# Fitting a minibinder to the helical face of a nucleotidyltransferase

The target, a nucleotidyltransferase from Candidatus Shapirobacteria, presents helices on which leucines, isoleucines and phenylalanines lie among charged side chains. The chemical problem is to shield that greasy surface from water without burying a charge that has no partner.

Target sequence: MGILNLGIDSQAVSRLEEVLQISPTSIIKDSAIQRFEFCMDLTWKILKTILEQEHGIIVKSPKETFKMAYQNKLINYDQKWIDFVDLRNNTVHTYNEELANQTFSQLPGFLILVKKLINSLNKQK

Starting binder, 63 residues in three helices: MSLPEEYREGDKKAQEGMEKVQEIIKKNGPRSPEAIEAFINVVRNALKPLGVTDEEFDEVMKQ

Modelled complex:
């Protein structure tokens, strides 16, 4: 989806995809997975805290967190948030080279969603 | 058979950054400029060892 993110950031995303298509060693791919996990955990922690403090909503899972964040207009709907939760959960339980490659290829799309989240957080003081 | 030092130092830095963001969120709130800046830096530092330069990262985030 990085290239297909509807054109707003298409050139910057394309360059990021080119950098990430360099065929890194398995050590670099493992590091990418670990870093993705850190970023996803932090992302849902931020949303969880906002839901609790600003909306009085207590959530108990990352999927519930993204669902409630969408319902409360903290984020726009994007199936990729749920897909990233599933991807992050799979990396904990069933690590393999194909999953590492899948995770690495998804990083440009993840960064776009992070940018959208940051923009939303700034708008909704 | 040691890992390249650059990658190991980047992993430690990313992990320390996560801890810092959580502290800032507790102190200043999750929407604070301090928390948002710290979160951006965690993501930037997570991608840098993968070959994403600061310029490339900033280009994506510019919008």
């Amino acid at each position: 989806m990085g290239i297909l993110n509807l054109g707003i950031d298409s050139q910057a995303v394309s360059r990021l995809e080119e950098v990430l298509q360099i065929s890194p060693t398995s050590i670099i791919k493992d590091s990418a997975i670990q870093r993705f996990e850190f970023c996803m955990d932090l992302t849902w922690k931020i949303l969880k805290t906002i839901l609790e403090q600003e909306h009085g909503i207590i959530v108990k899972s990352p999927k519930e967190t993204f669902k409630m964040a969408y319902q409360n207009k903290l984020i726009n709907y994007d199936q990729k948030w749920i897909d990233f939760v599933d991807l992050r959960n799979n990396t904990v339980h069933t690590y393999n080279e194909e999953l590492a490659n899948q995770t690495f290829s998804q990083l440009p799309g993840f960064l776009i969603l992070v940018k959208k989240l940051i923009n939303s957080l700034n708008k909704q003081k | 058979m040691s890992l390249p030092e650059e990658y190991r130092e980047g992993d430690k830095k990313a992990q320390e950054g996560m801890e810092k963001v959580q502290e800032i969120i507790k102190k200043n709130g999750p929407r604070s400029p301090e928390a948002i800046e710290a979160f951006i830096n965690v993501v930037r530092n997570a991608l840098k060892p993968l070959g994403v330069t600061d310029e490339e990262f900033d280009e994506v985030m510019k919008q």

All structures and effects here come from a structure prediction model and may not reflect real binding. Each mutant is made from, and compared with, the reference, meaning the best design so far. Mutations always refer to the binder.

## 1. Q63S

The Q63S mutant is predicted to bind the target about as well as the reference. The terminal glutamine rests against target D9 and K115, whereas the shorter serine only grazes K115. Those contacts appear dispensable, and the starting design remains the reference.

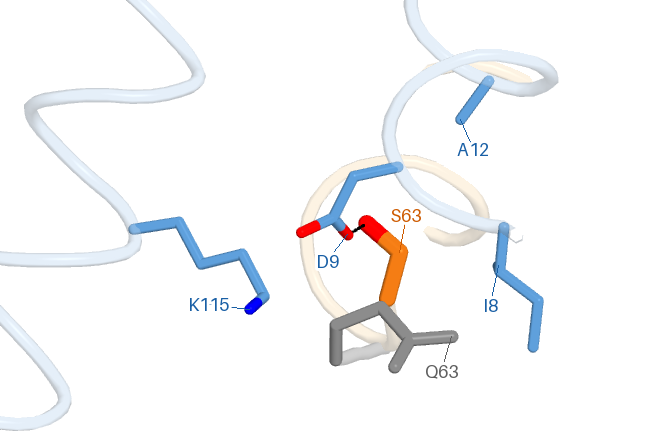
Q63S with target D9 and K115; in close-ups the old side chain is gray, the new one orange and target residues blue. Here and below, any dashes link polar atoms that lie close in one sampled model; a bond that most other predictions lack is treated as absent in the text.

## 2. I25M, F39Y, V52F

For I25M with F39Y and V52F, computed binding is on par with the reference, which stays. On helix 2, Y39 keeps the phenylalanine's contacts with target L42, T43, I46, V114 and I118, adds L117, and hydrogen bonds to T43. M25 shifts from target T49 to I46, and loop residue 52 trades target L16 and L20 for L107, P108 and L111. The extra contacts bring no net benefit.

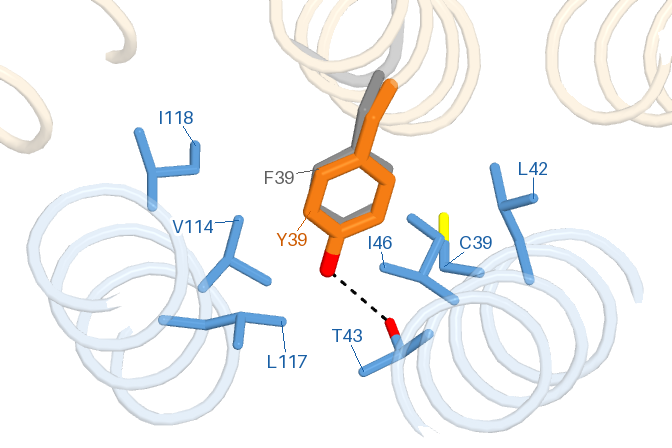
F39Y with target L42, T43, I46, V114 and I118.

## 3. V43T, V60F, M61Y

When V43T, V60F and M61Y enter the reference, predicted binding declines sharply, and the mutant is dropped. No reliable pose emerges. In the reference, V43 meets target C39, while V60 and M61 of helix 3 share target L111. Two added rings may crowd that patch, or threonine may be too polar at 43.

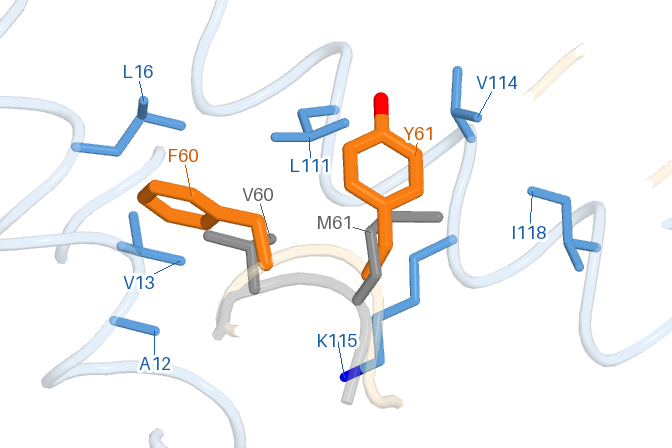
V60F and M61Y laid onto the earlier design's pose, with target A12, L16, L111 and K115.

## 4. L3E, L47M, E59A, Q63H

Mutant L3E, L47M, E59A, Q63H gives predicted affinity parity, so the reference stands. E3 loses the leucine's contact with target I27, and A59 gives up a salt bridge to target R15. Meanwhile M47 reaches target L107 as well as L111, and H63 forms a backbone hydrogen bond with target K115. Either the lost contacts matter little or the new ones compensate.

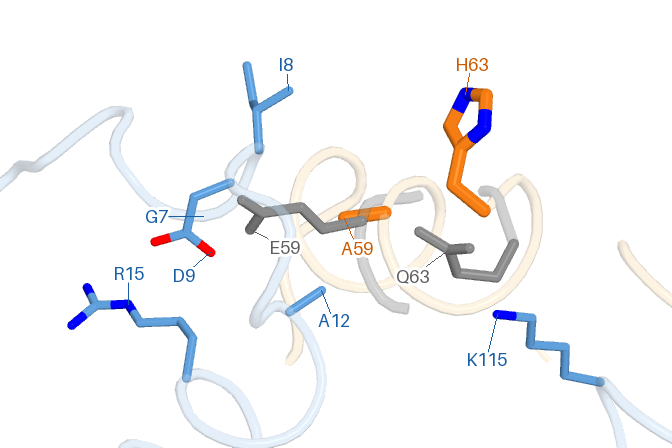
Q63H and E59A with target D9, A12, R15 and K115.

## 5. G10S, I25M, R31L, P33D

The G10S, I25M, R31L, P33D mutant is expected to bind better, and it becomes the reference. Loop residue 31 surrenders its salt bridge to target E54 and its hydrogen bond to the L121 backbone; as leucine it lies against target I50, L121 and Q124. At 33, where proline had no stable contact, aspartate pairs with target K125. S10 hydrogen bonds to target R35, as glycine did through a backbone contact, and M25 spans target I46 and T49.

Replacing a positive charge near that lysine and adding a negative one plausibly suits this edge, but no single mutation can be credited.

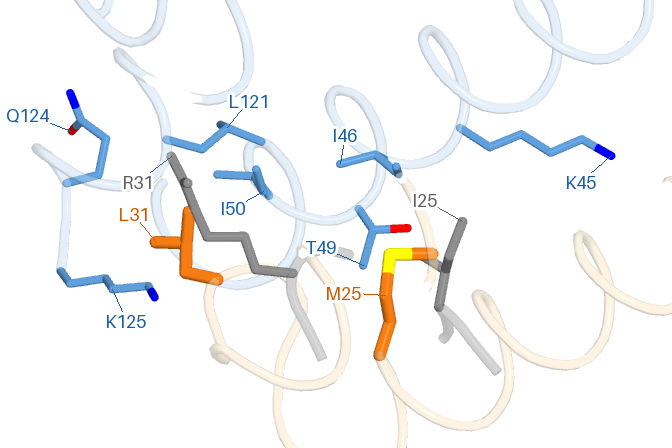
R31L and I25M with target I46, T49, I50, L121 and Q124.

## 6. D33M, A46R, G51R, E56N

With D33M, A46R, G51R and E56N, modelled binding is far weaker than that of the reference, which is kept. The mutant has no dependable pose. Methionine cannot maintain the salt bridge to target K125, and A46 lies against target R35, where a second arginine could bring crowding and repulsion. G51 and E56 had no lasting target contacts.

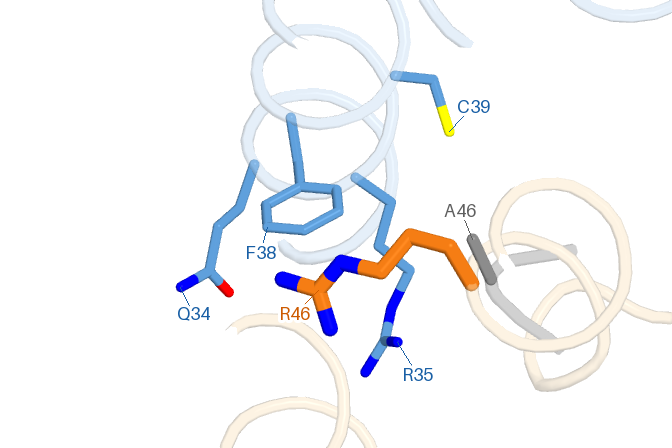
A46R with target Q34, R35, F38 and C39.

## 7. Y7I

When Y7I is introduced, predicted binding holds steady, and tyrosine stays. On helix 1, isoleucine exchanges target I28 for I27 while keeping S31 and the backbone hydrogen bond with R35. An aromatic ring is apparently not essential here.

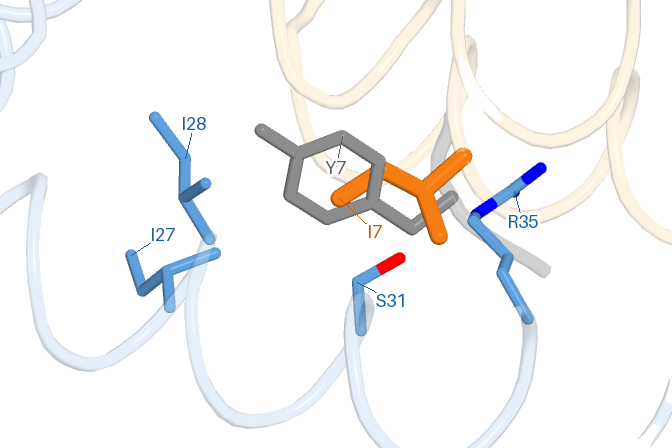
Y7I with target I27, I28, S31 and R35.

## 8. Y7F, A14M, V52F

Mutant Y7F, A14M, V52F gives a predicted affinity gain and is the new reference. F7 adds packing against target I27 and R35 to the tyrosine's contacts. M14 reaches target R35 as well as F38, so two nonpolar side chains now flank that arginine. V52 had no stable contact in the outgoing reference, whereas F52 covers target L16, L107 and L111.

Greater nonpolar burial is a likely explanation, though the shares are unknown: V52F also appeared in mutant 2 without a net gain.

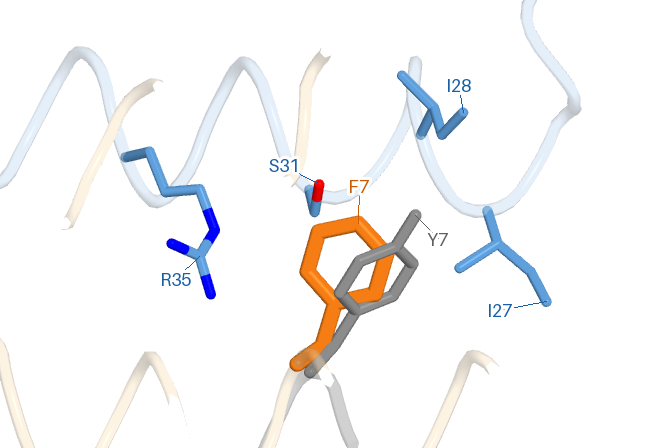
Y7F with target I27, I28, S31 and R35, the old binder laid onto the new pose.

## 9. V60I

The V60I mutant is predicted to bind about equally, and valine stays. Both side chains sit against target L111 and I112, so the extra carbon finds no new partner.

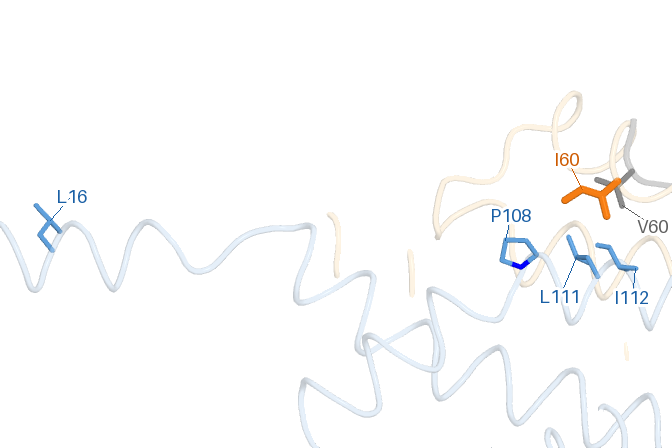
V60I with target L111 and I112.

## 10. L31F, F39M, I40A, L50Y

For L31F, F39M, I40A and L50Y, expected binding is far weaker, and the reference is retained. M39 touches only target I46 and L121, abandoning most of the pocket the ring filled. Target I118 also loses binder I36 and is barely reached by A40. F31 adds target E54, while Y50 hydrogen bonds to the backbone of target I28 and A32 but leaves S31 and R35. Uncovering the patch around I118 probably costs more than these additions return.

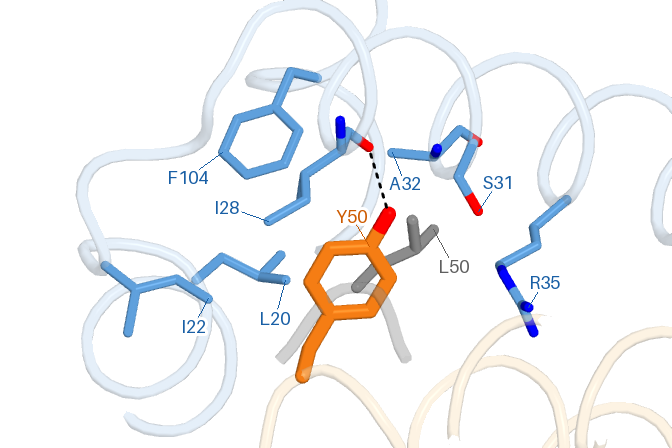
L50Y with target L20, I28, S31, A32 and R35.

## 11. P30S, L31E, L50M

When P30S, L31E and L50M are introduced, predicted binding falls steeply, so none is kept. No trustworthy pose is found. In the reference, P30 and L31 cover target I50, and L50 sits against target I28, S31, A32 and R35. Serine may loosen the loop and glutamate may be repelled by target E54, but a cost from M50 cannot be excluded.

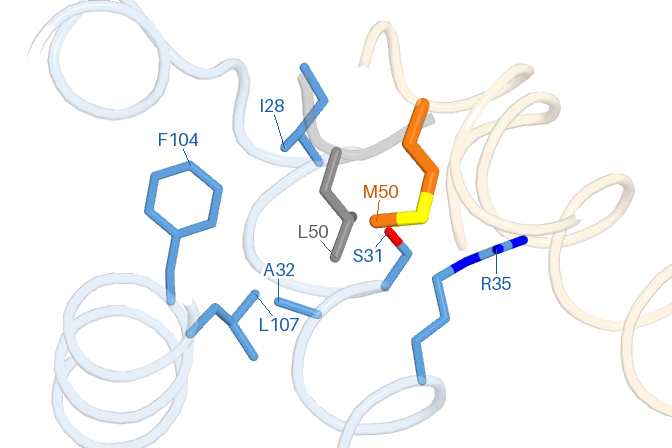
L50M laid onto the earlier design's pose, with target I28, S31, A32 and R35.

## 12. I36K, F39H, G51S, Q63M

Mutant I36K, F39H, G51S, Q63M gives a predicted affinity loss and is set aside. The binder adopts a different pose: H39 meets target E37, V92 and Y95, K36 brushes V92 and H93, S51 bonds with K45, and M63 lies on P62 and R88. I36 and F39 both covered target I118, so making them polar plausibly undermines the original site.

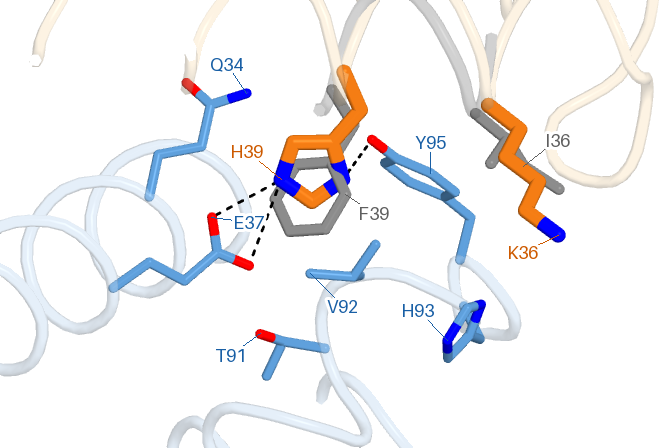
F39H and I36K with target E37, V92, H93 and Y95, the old binder laid onto the new pose.

## 13. S10E, D33G, F52L

The S10E, D33G, F52L mutant is expected to bind worse, leaving the reference unchanged. Despite its complementary charge, E10 scarcely reaches target R35 and loses the serine's hydrogen bond. G33 cannot form the salt bridge to target K125, and L52 keeps target L16 but not L107 or L111. Any of these losses could contribute.

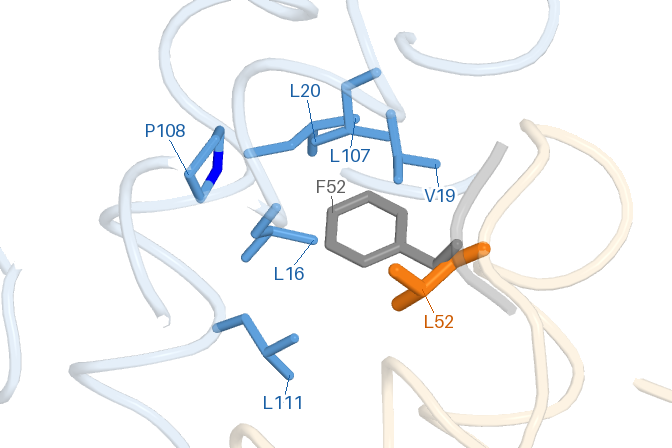
F52L with target L16, L107 and L111.

## 14. F7Y, D11L, M14A

With F7Y, D11L and M14A, computed binding is weaker than that of the reference, which stands. All three loosen the hold on target R35. Y7 and A14 no longer pack against it, and L11 replaces the aspartate's salt bridge with a contact to target Q34. This suggests that the arginine needs a counter-charge, nonpolar cover, or both.

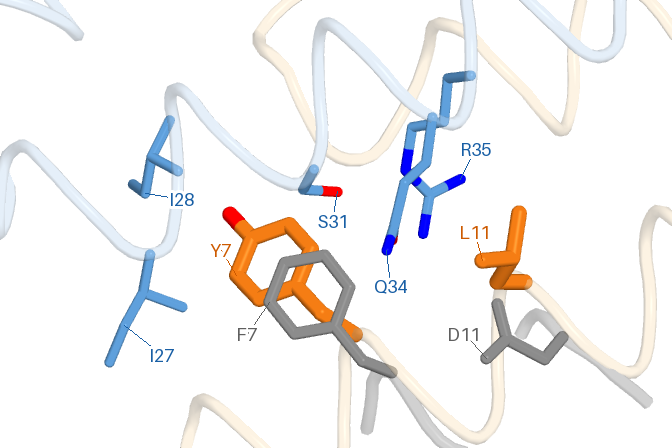
F7Y and D11L with target I28, S31, Q34 and R35.

## 15. N45H

When N45H is introduced, predicted binding improves, and the mutant becomes the reference. On helix 2, asparagine and histidine alike only skim target R35, so direct contacts do not explain the gain. Elsewhere, binder V21, A46 and M61 gain contacts while L3, V43 and Q63 lose some. The effect may be indirect.

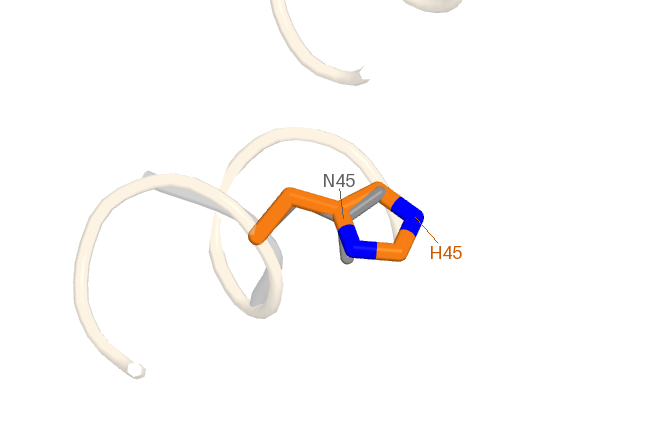
N45H, with no target residue close enough to be drawn.

## 16. Q15T

Mutant Q15T gives predicted affinity parity, and glutamine stays. Either side chain only grazes target F38 from helix 1, consistent with a peripheral position.

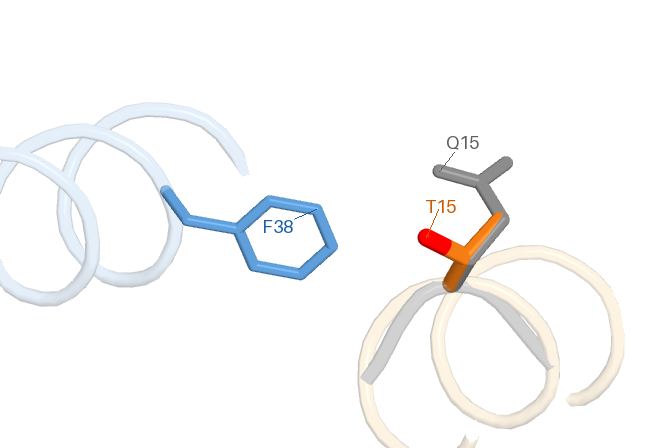
Q15T with target F38.

## 17. F7W

The F7W mutant is predicted to bind far worse and is not kept. Tryptophan retains target I28, S31 and the backbone hydrogen bond with R35, and adds I27, but stops packing against R35. Tyrosine and isoleucine also lacked that packing, so the contacts alone do not explain so large a drop. The bulkier double ring may fit poorly.

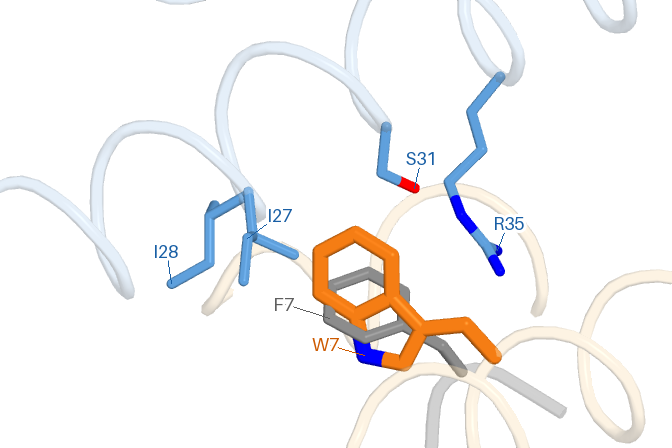
F7W with target I27, I28, S31 and R35.

## The overall best design

Mutant 15 is the best design, with a confidently modelled interface and far better predicted binding than the start. It carries Y7F, G10S, A14M, I25M, R31L, P33D, N45H and V52F.

Final sequence: MSLPEEFRESDKKMQEGMEKVQEIMKKNGPLSDEAIEAFINVVRHALKPLGFTDEEFDEVMKQ

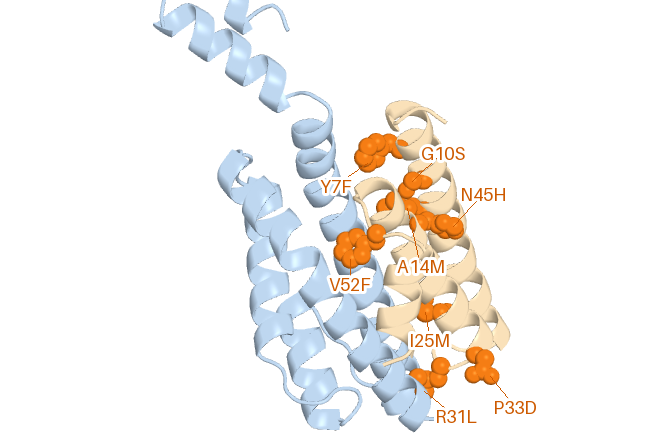
The whole final complex, target pale blue and binder pale orange, with side chains that differ from the start as orange spheres.

## What this target wants

The predictions favor a nonpolar core centred on binder F39, in the pocket of target L42, T43, I46, V114, L117 and I118, supported by I36 and I40. Tyrosine appears tolerated at 39. Binder F52 and V60 cover the patch around target L111, while P30 and L31 cover target I50, with D33 nearby to pair with target K125.

Around target R35, the predictions favor binder F7, M14 and L50 for packing, S10 for a hydrogen bond, D11 for charge and a small residue at 46. H45 helps for unclear reasons, while positions 15 and 63 appear permissive.

The clearest thing to avoid is tryptophan at 7. Because they were tested only in combination, other warnings are less certain: polar or smaller residues at 36, 39 and 40, rings at 60 and 61, glutamate at 31, arginine at 46, and removal of the aspartates at 11 and 33.